# Editing a minibinder against ribosomal protein bL21m

The target is bL21m, a protein of the large subunit of the mitochondrial ribosome. The site is a largely hydrophobic strand with its neighboring loops and helical segments.

Target sequence: MGQYGRLFAVVHFASRQWKVTSEDLILIGNELDLACGERIRLEKVLLVGADNFTLLGKPLLRKDLVRVEATVIEKTESWPRIIMRFRKRRNFKKKRIVTTPQTVLRINSIEIAPCLL

Starting 64-residue binder: DLEYEIKRYKKIIKNLGKDEILIPNLKYSSYRFKGYEDVERFAKKVGAEAFFQDGEPYILLEKN

Predicted complex (target, then binder):
């Protein structure tokens, strides 16, 4: 029985806070040591809420109260950037194309322990 | 039923950690509150504080 409808959470992950709900995609600006399709738990949850309540941590909620699950969807690279370095020796130019790794996560579910509600 | 809600909220306070705050919107309660005084009376029986925001009654639950 879905007493509280759609949940949202604010999680701390990869040095940022993310406001998420089920089926959101988030773009992490670095490579994670995880395979595509791997399911993970986002453990640092700052708050969880719905239309009818808000649950706040000071600063984090206990792990047994809330579970936010995500799946690694894609490992990709940022938009390429060109870095040019001029070397006076021998009139030589060097170009460097730079991309940074990125990871896409999908938020599968947000759950709250039933003993609380 | 008012007694059911009081018992349920007291259980919630007991189960909260000391660094956790739960703020239900009493508009969604199974018991129909009839105004500010009714809400405040309920909150006092629960051992918590109530407040109103945008015309909606909330109760702030935290471990004592």
């Amino acid at each position: 029985m879905g007493q509280y409808g759609r949940l949202f959470a604010v999680v701390h992950f990869a040095s940022r806070q993310w406001k998420v709900t089920s089926e959101d995609l988030i773009l992490i600006g670095n490579e994670l040591d995880l395979a595509c399709g791997e399911r993970i738990r986002l453990e640092k949850v700052l708050l969880v809420g719905a239309d009818n309540f808000t649950l706040l941590g000071k600063p984090l909620l206990r792990k047994d109260l809330v579970r936010v699950e995500a799946t690694v969807i894609e490992k990709t690279e940022s938009w390429p950037r060109i870095i040019m370095r001029f070397r006076k020796r021998r009139n030589f130019k060097k170009k460097r194309i730079v991309t940074t790794p990125q990871t896409v996560l999908r938020i599968n579910s947000i759950e709250i322990a039933p003993c609380l509600l | 039923d008012l007694e059911y809600e009081i018992k349920r909220y007291k259980k919630i306070i007991k189960n909260l950690g000391k660094d956790e705050i739960l703020i239900p919107n009493l508009k969604y309660s199974s018991y129909r509150f009839k105004g500010y005084e009714d809400v405040e009376r309920f909150a006092k029986k629960v051992g918590a504080e109530a407040f109103f925001q945008d015309g909606e009654p909330y109760i702030l639950l935290e471990k004592n």

All structures and binding outcomes here are computed, and none is measured.

The binder's first strand pairs with the target through backbone hydrogen bonds: binder Asp19, Ile21, Ile23 and Asn25 meet target Lys58, Leu56, Thr54 and Asn52, respectively. Binder Leu22 rests against target Phe53 and Leu55, and binder Glu20 forms a salt bridge with target Arg62. From the binder's first helix, Ile12 reaches target Leu116.

## 1. E20D, I21Q and L22G

With E20D, I21Q and L22G, predicted binding comes out far weaker than for the starting design, which stays the current lead. In that design's first strand, Glu20 contacts target Arg62 and Leu65, Ile21 covers target Leu56 and Lys58, and Leu22 covers target Phe53 and Leu55. The mutant has no reliable pose. Lost hydrophobic surface and a strand loosened by glycine are plausible causes, but no single edit can be blamed.

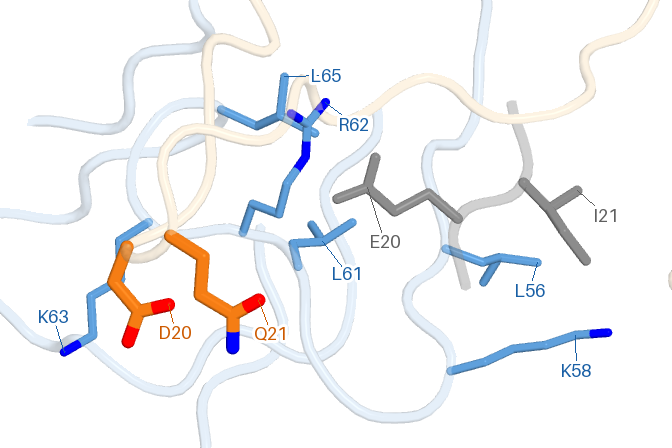
I21Q and E20D overlaid on the earlier pose near target Leu56, Lys58, Arg62 and Leu65, with old side chains gray, new ones orange and target residues blue. Each close-up shows one of several predicted models, with close polar atoms joined by dashes; the text goes by what most predictions agree on, which may be fewer bonds.

## 2. Y28H

Here is the call for Y28H: predicted binding is down. Tyr28, in a binder loop, lies against target Asn52. Histidine keeps that contact and adds target Asp51, while the binder's first helix picks up contacts with target Cys115, Leu116 and Leu117. These gains don't explain the drop, so be wary of judging a design by its contacts alone. Tyr28 stays.

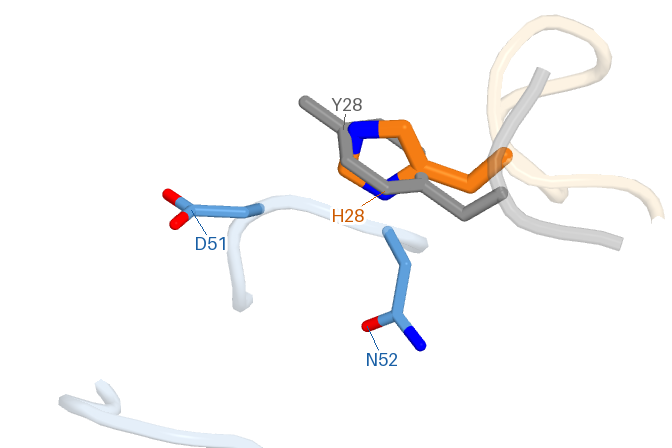
Y28H beside target Asp51 and Asn52.

## 3. I23N

By the model's reckoning, the I23N mutant is a much weaker binder than the current lead. Binder Ile23 pairs with target Thr54 through its backbone. Asparagine could in principle do the same, yet the mutant cannot be placed with confidence. Isoleucine's nonpolar bulk and preference for strands probably help support the pairing.

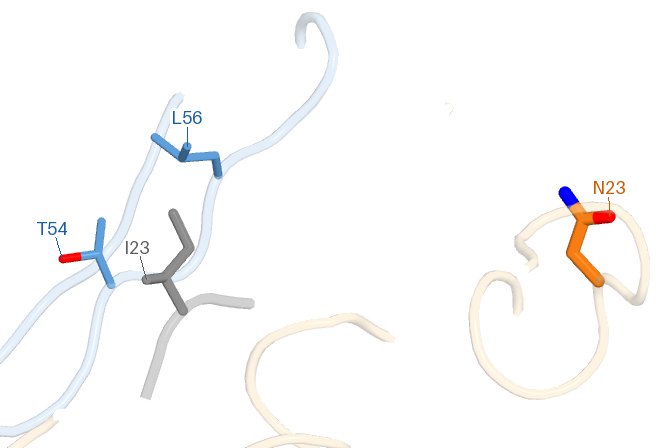
I23N overlaid on the earlier pose, with target Thr54 and Leu56.

## 4. G17N

Honestly, the G17N mutant looks like a step backward in predicted binding. Gly17 sits in the loop between the binder's first helix and first strand, just grazing target Arg62. With asparagine, the bound arrangement becomes uncertain. Glycine may allow a turn or a close approach that a side chain hinders.

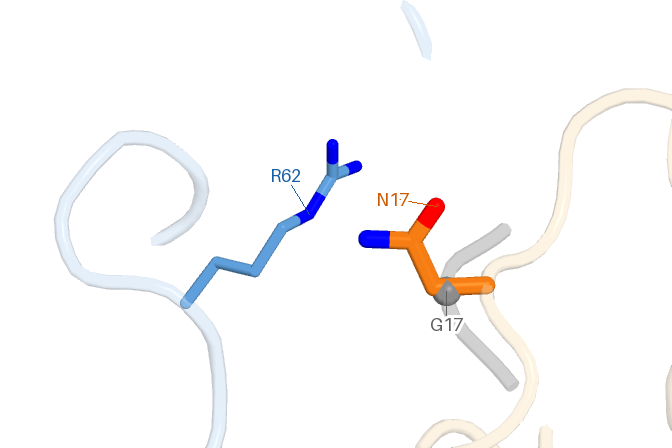
G17N near target Arg62.

## 5. I23K

The I23K mutant is expected to bind the target far less avidly than the current lead. No dependable pose emerges to show the binder's backbone bond to target Thr54 surviving. Lysine has a long carbon chain, but it is flexible and charged, so it is probably a poor stand-in for isoleucine's branched hydrophobic shape.

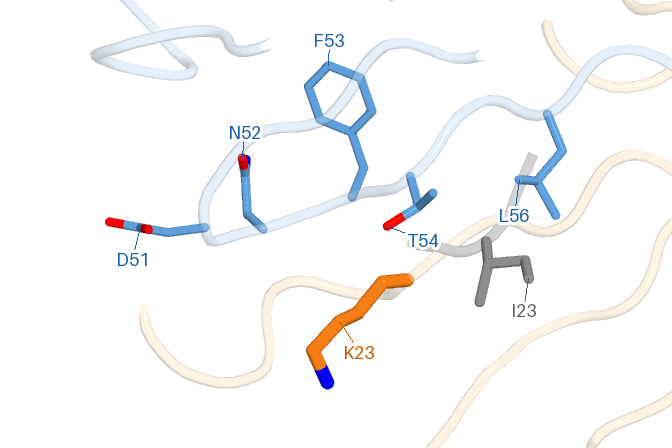
I23K overlaid on the earlier pose, with target Asp51, Asn52, Thr54 and Leu56.

## 6. K18E, P24V and D38E

With K18E, P24V and D38E, predicted binding comes out stronger than for the current lead, and all three carry forward. Binder positions 18, in a loop, and 38, in the second helix, have no consistent target contact before or after. Val24, like the proline it replaces, only brushes target Asn52 and Phe53. Elsewhere, binder Asn15 gains contact with target Cys115, and binder Tyr28 with target Asp51.

Replacing proline restores a backbone NH and could regularize the pairing strand, but nothing isolates that edit from the other two.

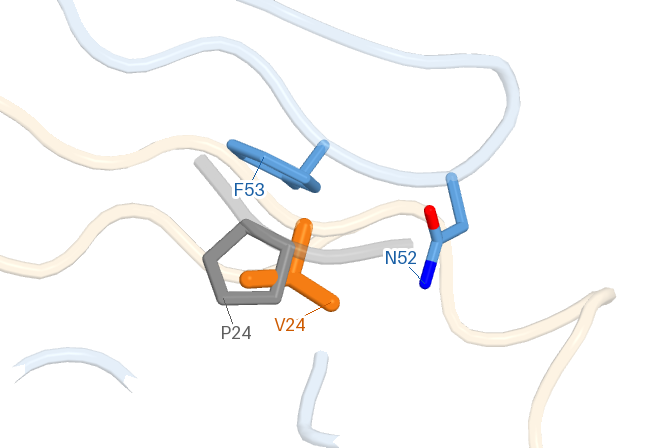
P24V alongside target Asn52 and Phe53.

## 7. G17E

Here is the call for G17E: computed binding is sharply down. Binder Gly17 is near target Arg62, so you might imagine glutamate forming a salt bridge, but no convincing complex results. As with asparagine, the likely trouble is that this loop depends on glycine's small size or backbone freedom.

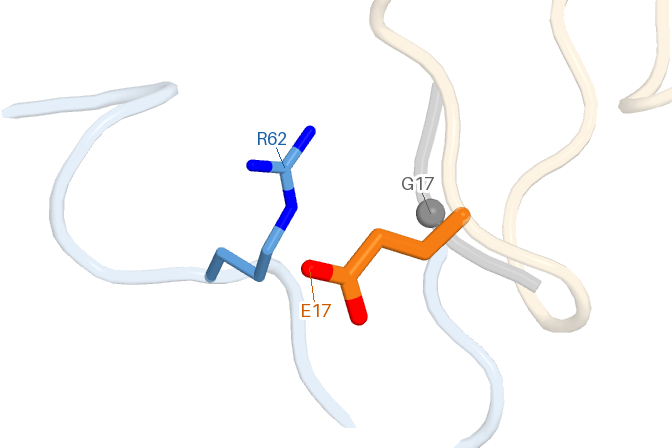
G17E near target Arg62.

## 8. R8I, I12W and L16M

By the model's reckoning, the mutant with R8I, I12W and L16M is a far weaker binder than the current lead. All three sit in the binder's first helix. Ile8 touches target Met1, as arginine did. Trp12 keeps target Leu116, adds a hydrogen bond to its backbone, and reaches target Met1 and Phe53. Met16 settles against target Leu55, which leucine only skimmed.

Among other shifts, binder Asn15 trades its hydrogen bond to target Arg62 for one to target Cys115, and binder Asp19 and Leu22 lose packing against target Lys58 and Met1. The contacts don't clearly explain so large a drop, though added bulk may disturb the fit.

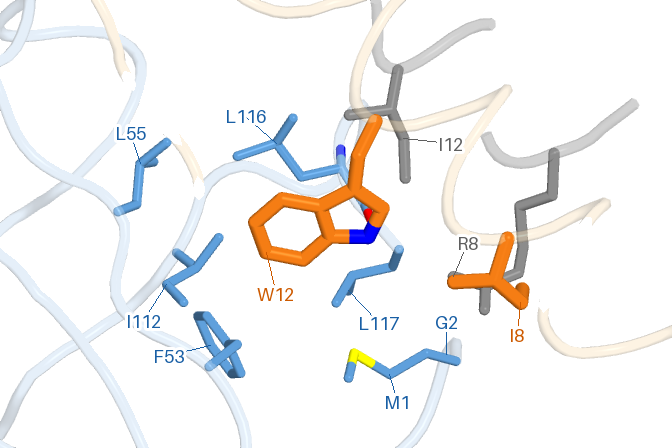
I12W and R8I with target Met1, Phe53, Leu55 and Leu116.

## 9. I12K

Honestly, the I12K mutant looks like a big step backward in the prediction. Binder Ile12 makes a hydrophobic contact with target Leu116, and with lysine the binder has no well-defined placement. Pushing a charge against that nonpolar surface is probably costly, because the charge must shed some of its surrounding water.

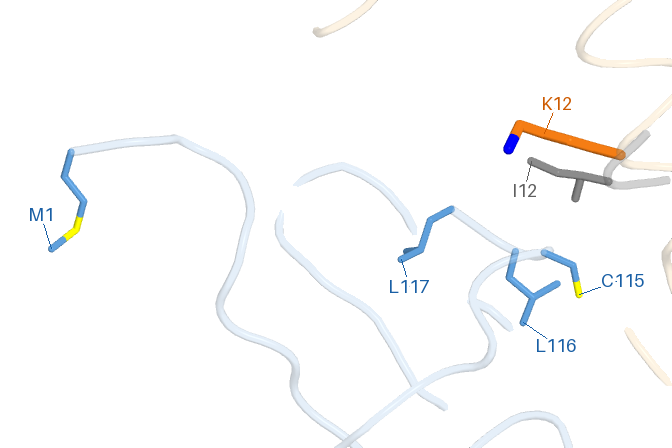
I12K near target Met1, Cys115, Leu116 and Leu117.

## 10. E20R

The E20R mutant is predicted to bind the target more avidly than the current lead, and replaces it. Binder Glu20 contacts target Leu61, Arg62 and Leu65, with both a salt bridge and a hydrogen bond to Arg62. Arginine instead lies against target Leu55, Leu65 and Leu116, suggesting that its long carbon chain suits this leucine patch enough to outweigh the lost charge pair.

Binder Asp19, Leu22 and Ile23 gain contacts with target Arg62, Leu117 and Leu56, respectively. Meanwhile, binder Ile12 loses target Leu116, and binder Asn15 loses its bond to target Arg62 and its packing against target Cys115.

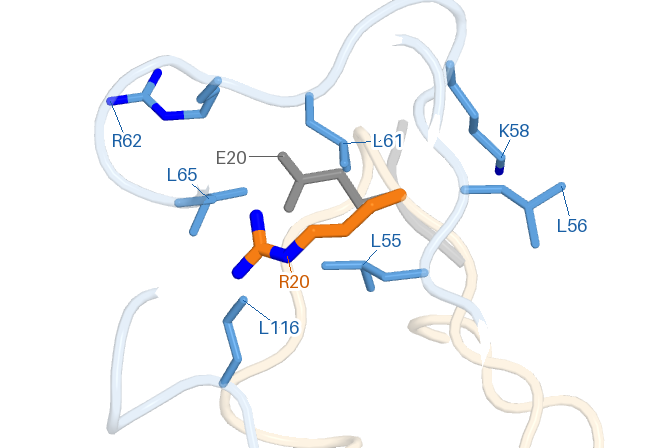
E20R among target Leu55, Leu61, Arg62, Leu65 and Leu116.

## 11. I23V

With I23V, modelled binding comes out far weaker than for the current lead. Binder Ile23 now touches target Leu56 as well as pairing with target Thr54, whereas the valine mutant gives no trustworthy pose. Valine is also hydrophobic and favors strands, so those traits alone seem insufficient. Isoleucine's extra carbon may supply the reach this position needs.

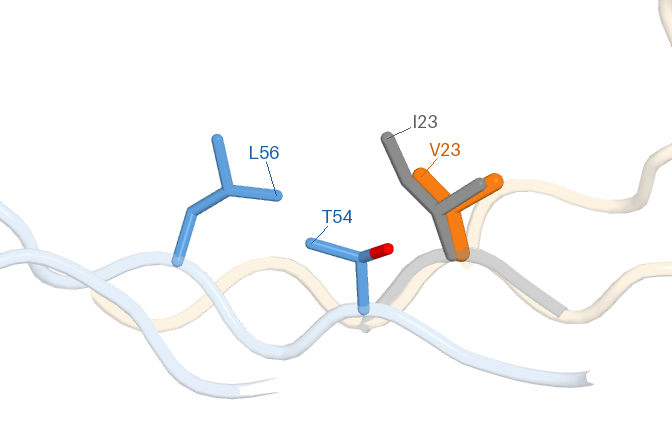
I23V overlaid on the earlier pose, with target Thr54 and Leu56.

## 12. E18Q, D19I and I23E

Here is the call for E18Q, D19I and I23E: predicted binding is down by a lot. In the current lead, Glu18 grazes target Lys58, Asp19 pairs with that residue's backbone and touches target Arg62, and Ile23 engages target Thr54 and Leu56. The mutant's pose is too uncertain to read. Given the other edits at position 23, I23E is a reasonable suspect, but its companions could contribute.

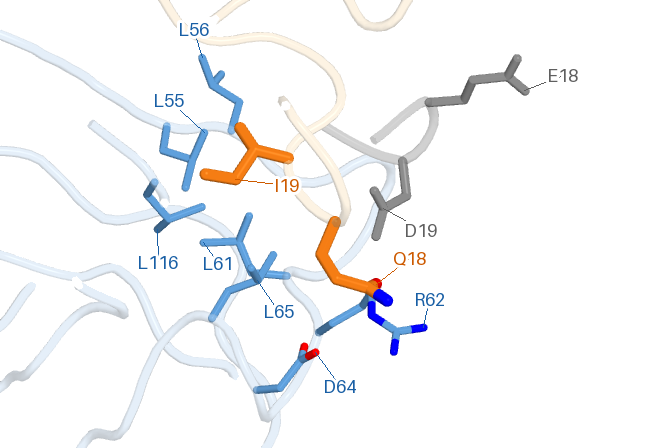
D19I and E18Q overlaid on the earlier pose, with target Leu56, Leu61, Arg62 and Leu65.

## 13. L22A

By the model's reckoning, the L22A mutant is a much weaker binder than the current lead. From the middle of the pairing strand, binder Leu22 nestles against target Phe53, Leu55 and Leu117. Alanine leaves the complex poorly defined, probably because a methyl group cannot cover that hydrophobic cluster.

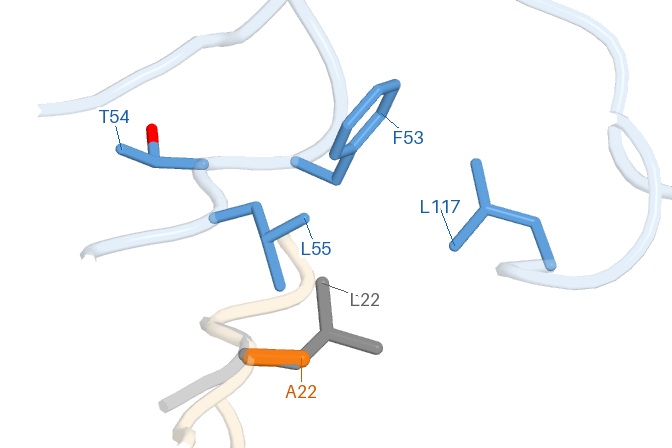
L22A overlaid on the earlier pose, with target Phe53, Leu55 and Leu117.

## 14. E49I

Honestly, the E49I mutant looks like an improvement in predicted binding, and it becomes the current lead. Position 49 lies in the binder's second strand, and neither residue makes lasting contact with the target, so the contacts offer no explanation. Isoleucine may stabilize the binder's own sheet.

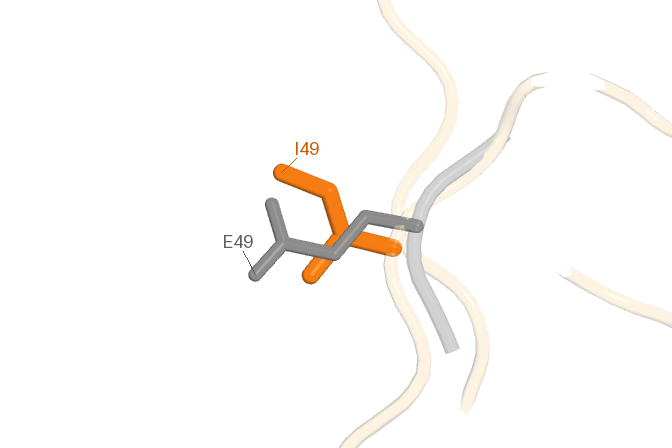
E49I, with no target residue close enough to draw.

## 15. R20F

The R20F mutant is expected to bind the target more avidly than the current lead, so the edit is kept. In the lead carrying E49I, binder Arg20 touches target Leu55, Leu61 and Leu65 but sits near the positive charge of target Arg62. Phenylalanine keeps the Leu55 contact and presumably relieves that repulsion.

Binder Ile12 now meets target Met1 and Leu116, and binder Asn15 regains its hydrogen bond to target Arg62. In exchange, binder Asp19 loses target Arg62, and binder Leu22 loses target Phe53 and Leu117.

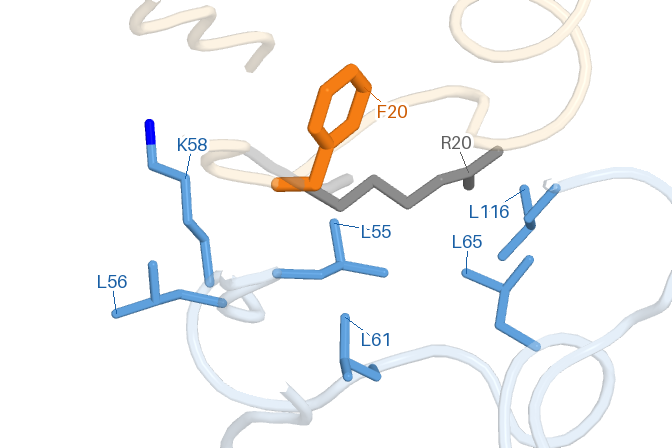
R20F with target Leu55, Leu61, Leu65 and Leu116.

## 16. E62R

With E62R, the prediction is that the binder may well bind the target far less avidly than the current lead. Binder Glu62, in the third strand, forms a salt bridge with target Lys58. Arginine puts a positive charge beside that lysine instead. Turning attraction into repulsion likely explains the drop, even though binder Leu22 regains contact with target Phe53. Glu62 stays.

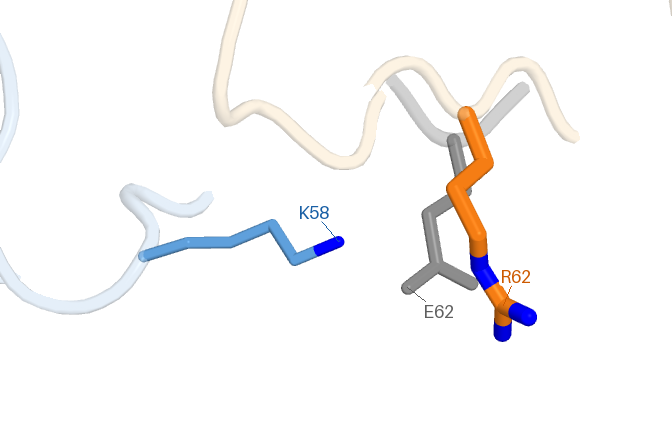
E62R beside target Lys58.

## What this target wants from a binder

The best design is mutant 15, which carries K18E, E20F (by way of arginine), P24V, D38E and E49I. Its predicted binding is far better than the starting design's, and its interface is modelled with confidence.

Final sequence: DLEYEIKRYKKIIKNLGEDFILIVNLKYSSYRFKGYEEVERFAKKVGAIAFFQDGEPYILLEKN

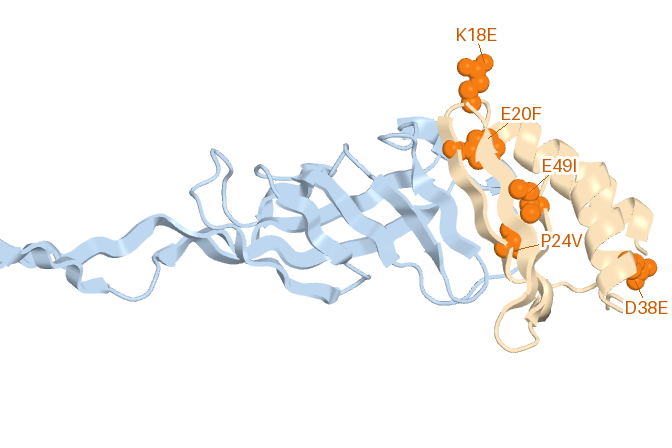
The final complex, with the target pale blue, the binder pale orange and side chains that differ from the start as orange spheres.

The predictions favor a binder strand whose positions 19, 21, 23 and 25 pair with the target backbone from Lys58 to Asn52. Its middle should be hydrophobic: Phe20 and Leu22 against target Leu55, Ile21 against target Leu56, and isoleucine at 23, where even valine falls well short. At position 20, nonpolar contact appears more useful than the original salt bridge.

Around that strand, the favored design has Ile12 and Leu16 against target Leu116, Asn15 hydrogen-bonded to target Arg62 and Cys115, glycine at 17, Tyr28 beside target Asp51 and Asn52, and an acidic residue at 62 facing target Lys58. Strand-friendly residues such as Ile49, and possibly Val24, may help indirectly.

On the binder, the predictions argue against shrinking Leu22 or Ile23, putting lysine at 12 or polar residues at 23, adding a side chain at 17, swapping Tyr28 for histidine, and making position 62 positive.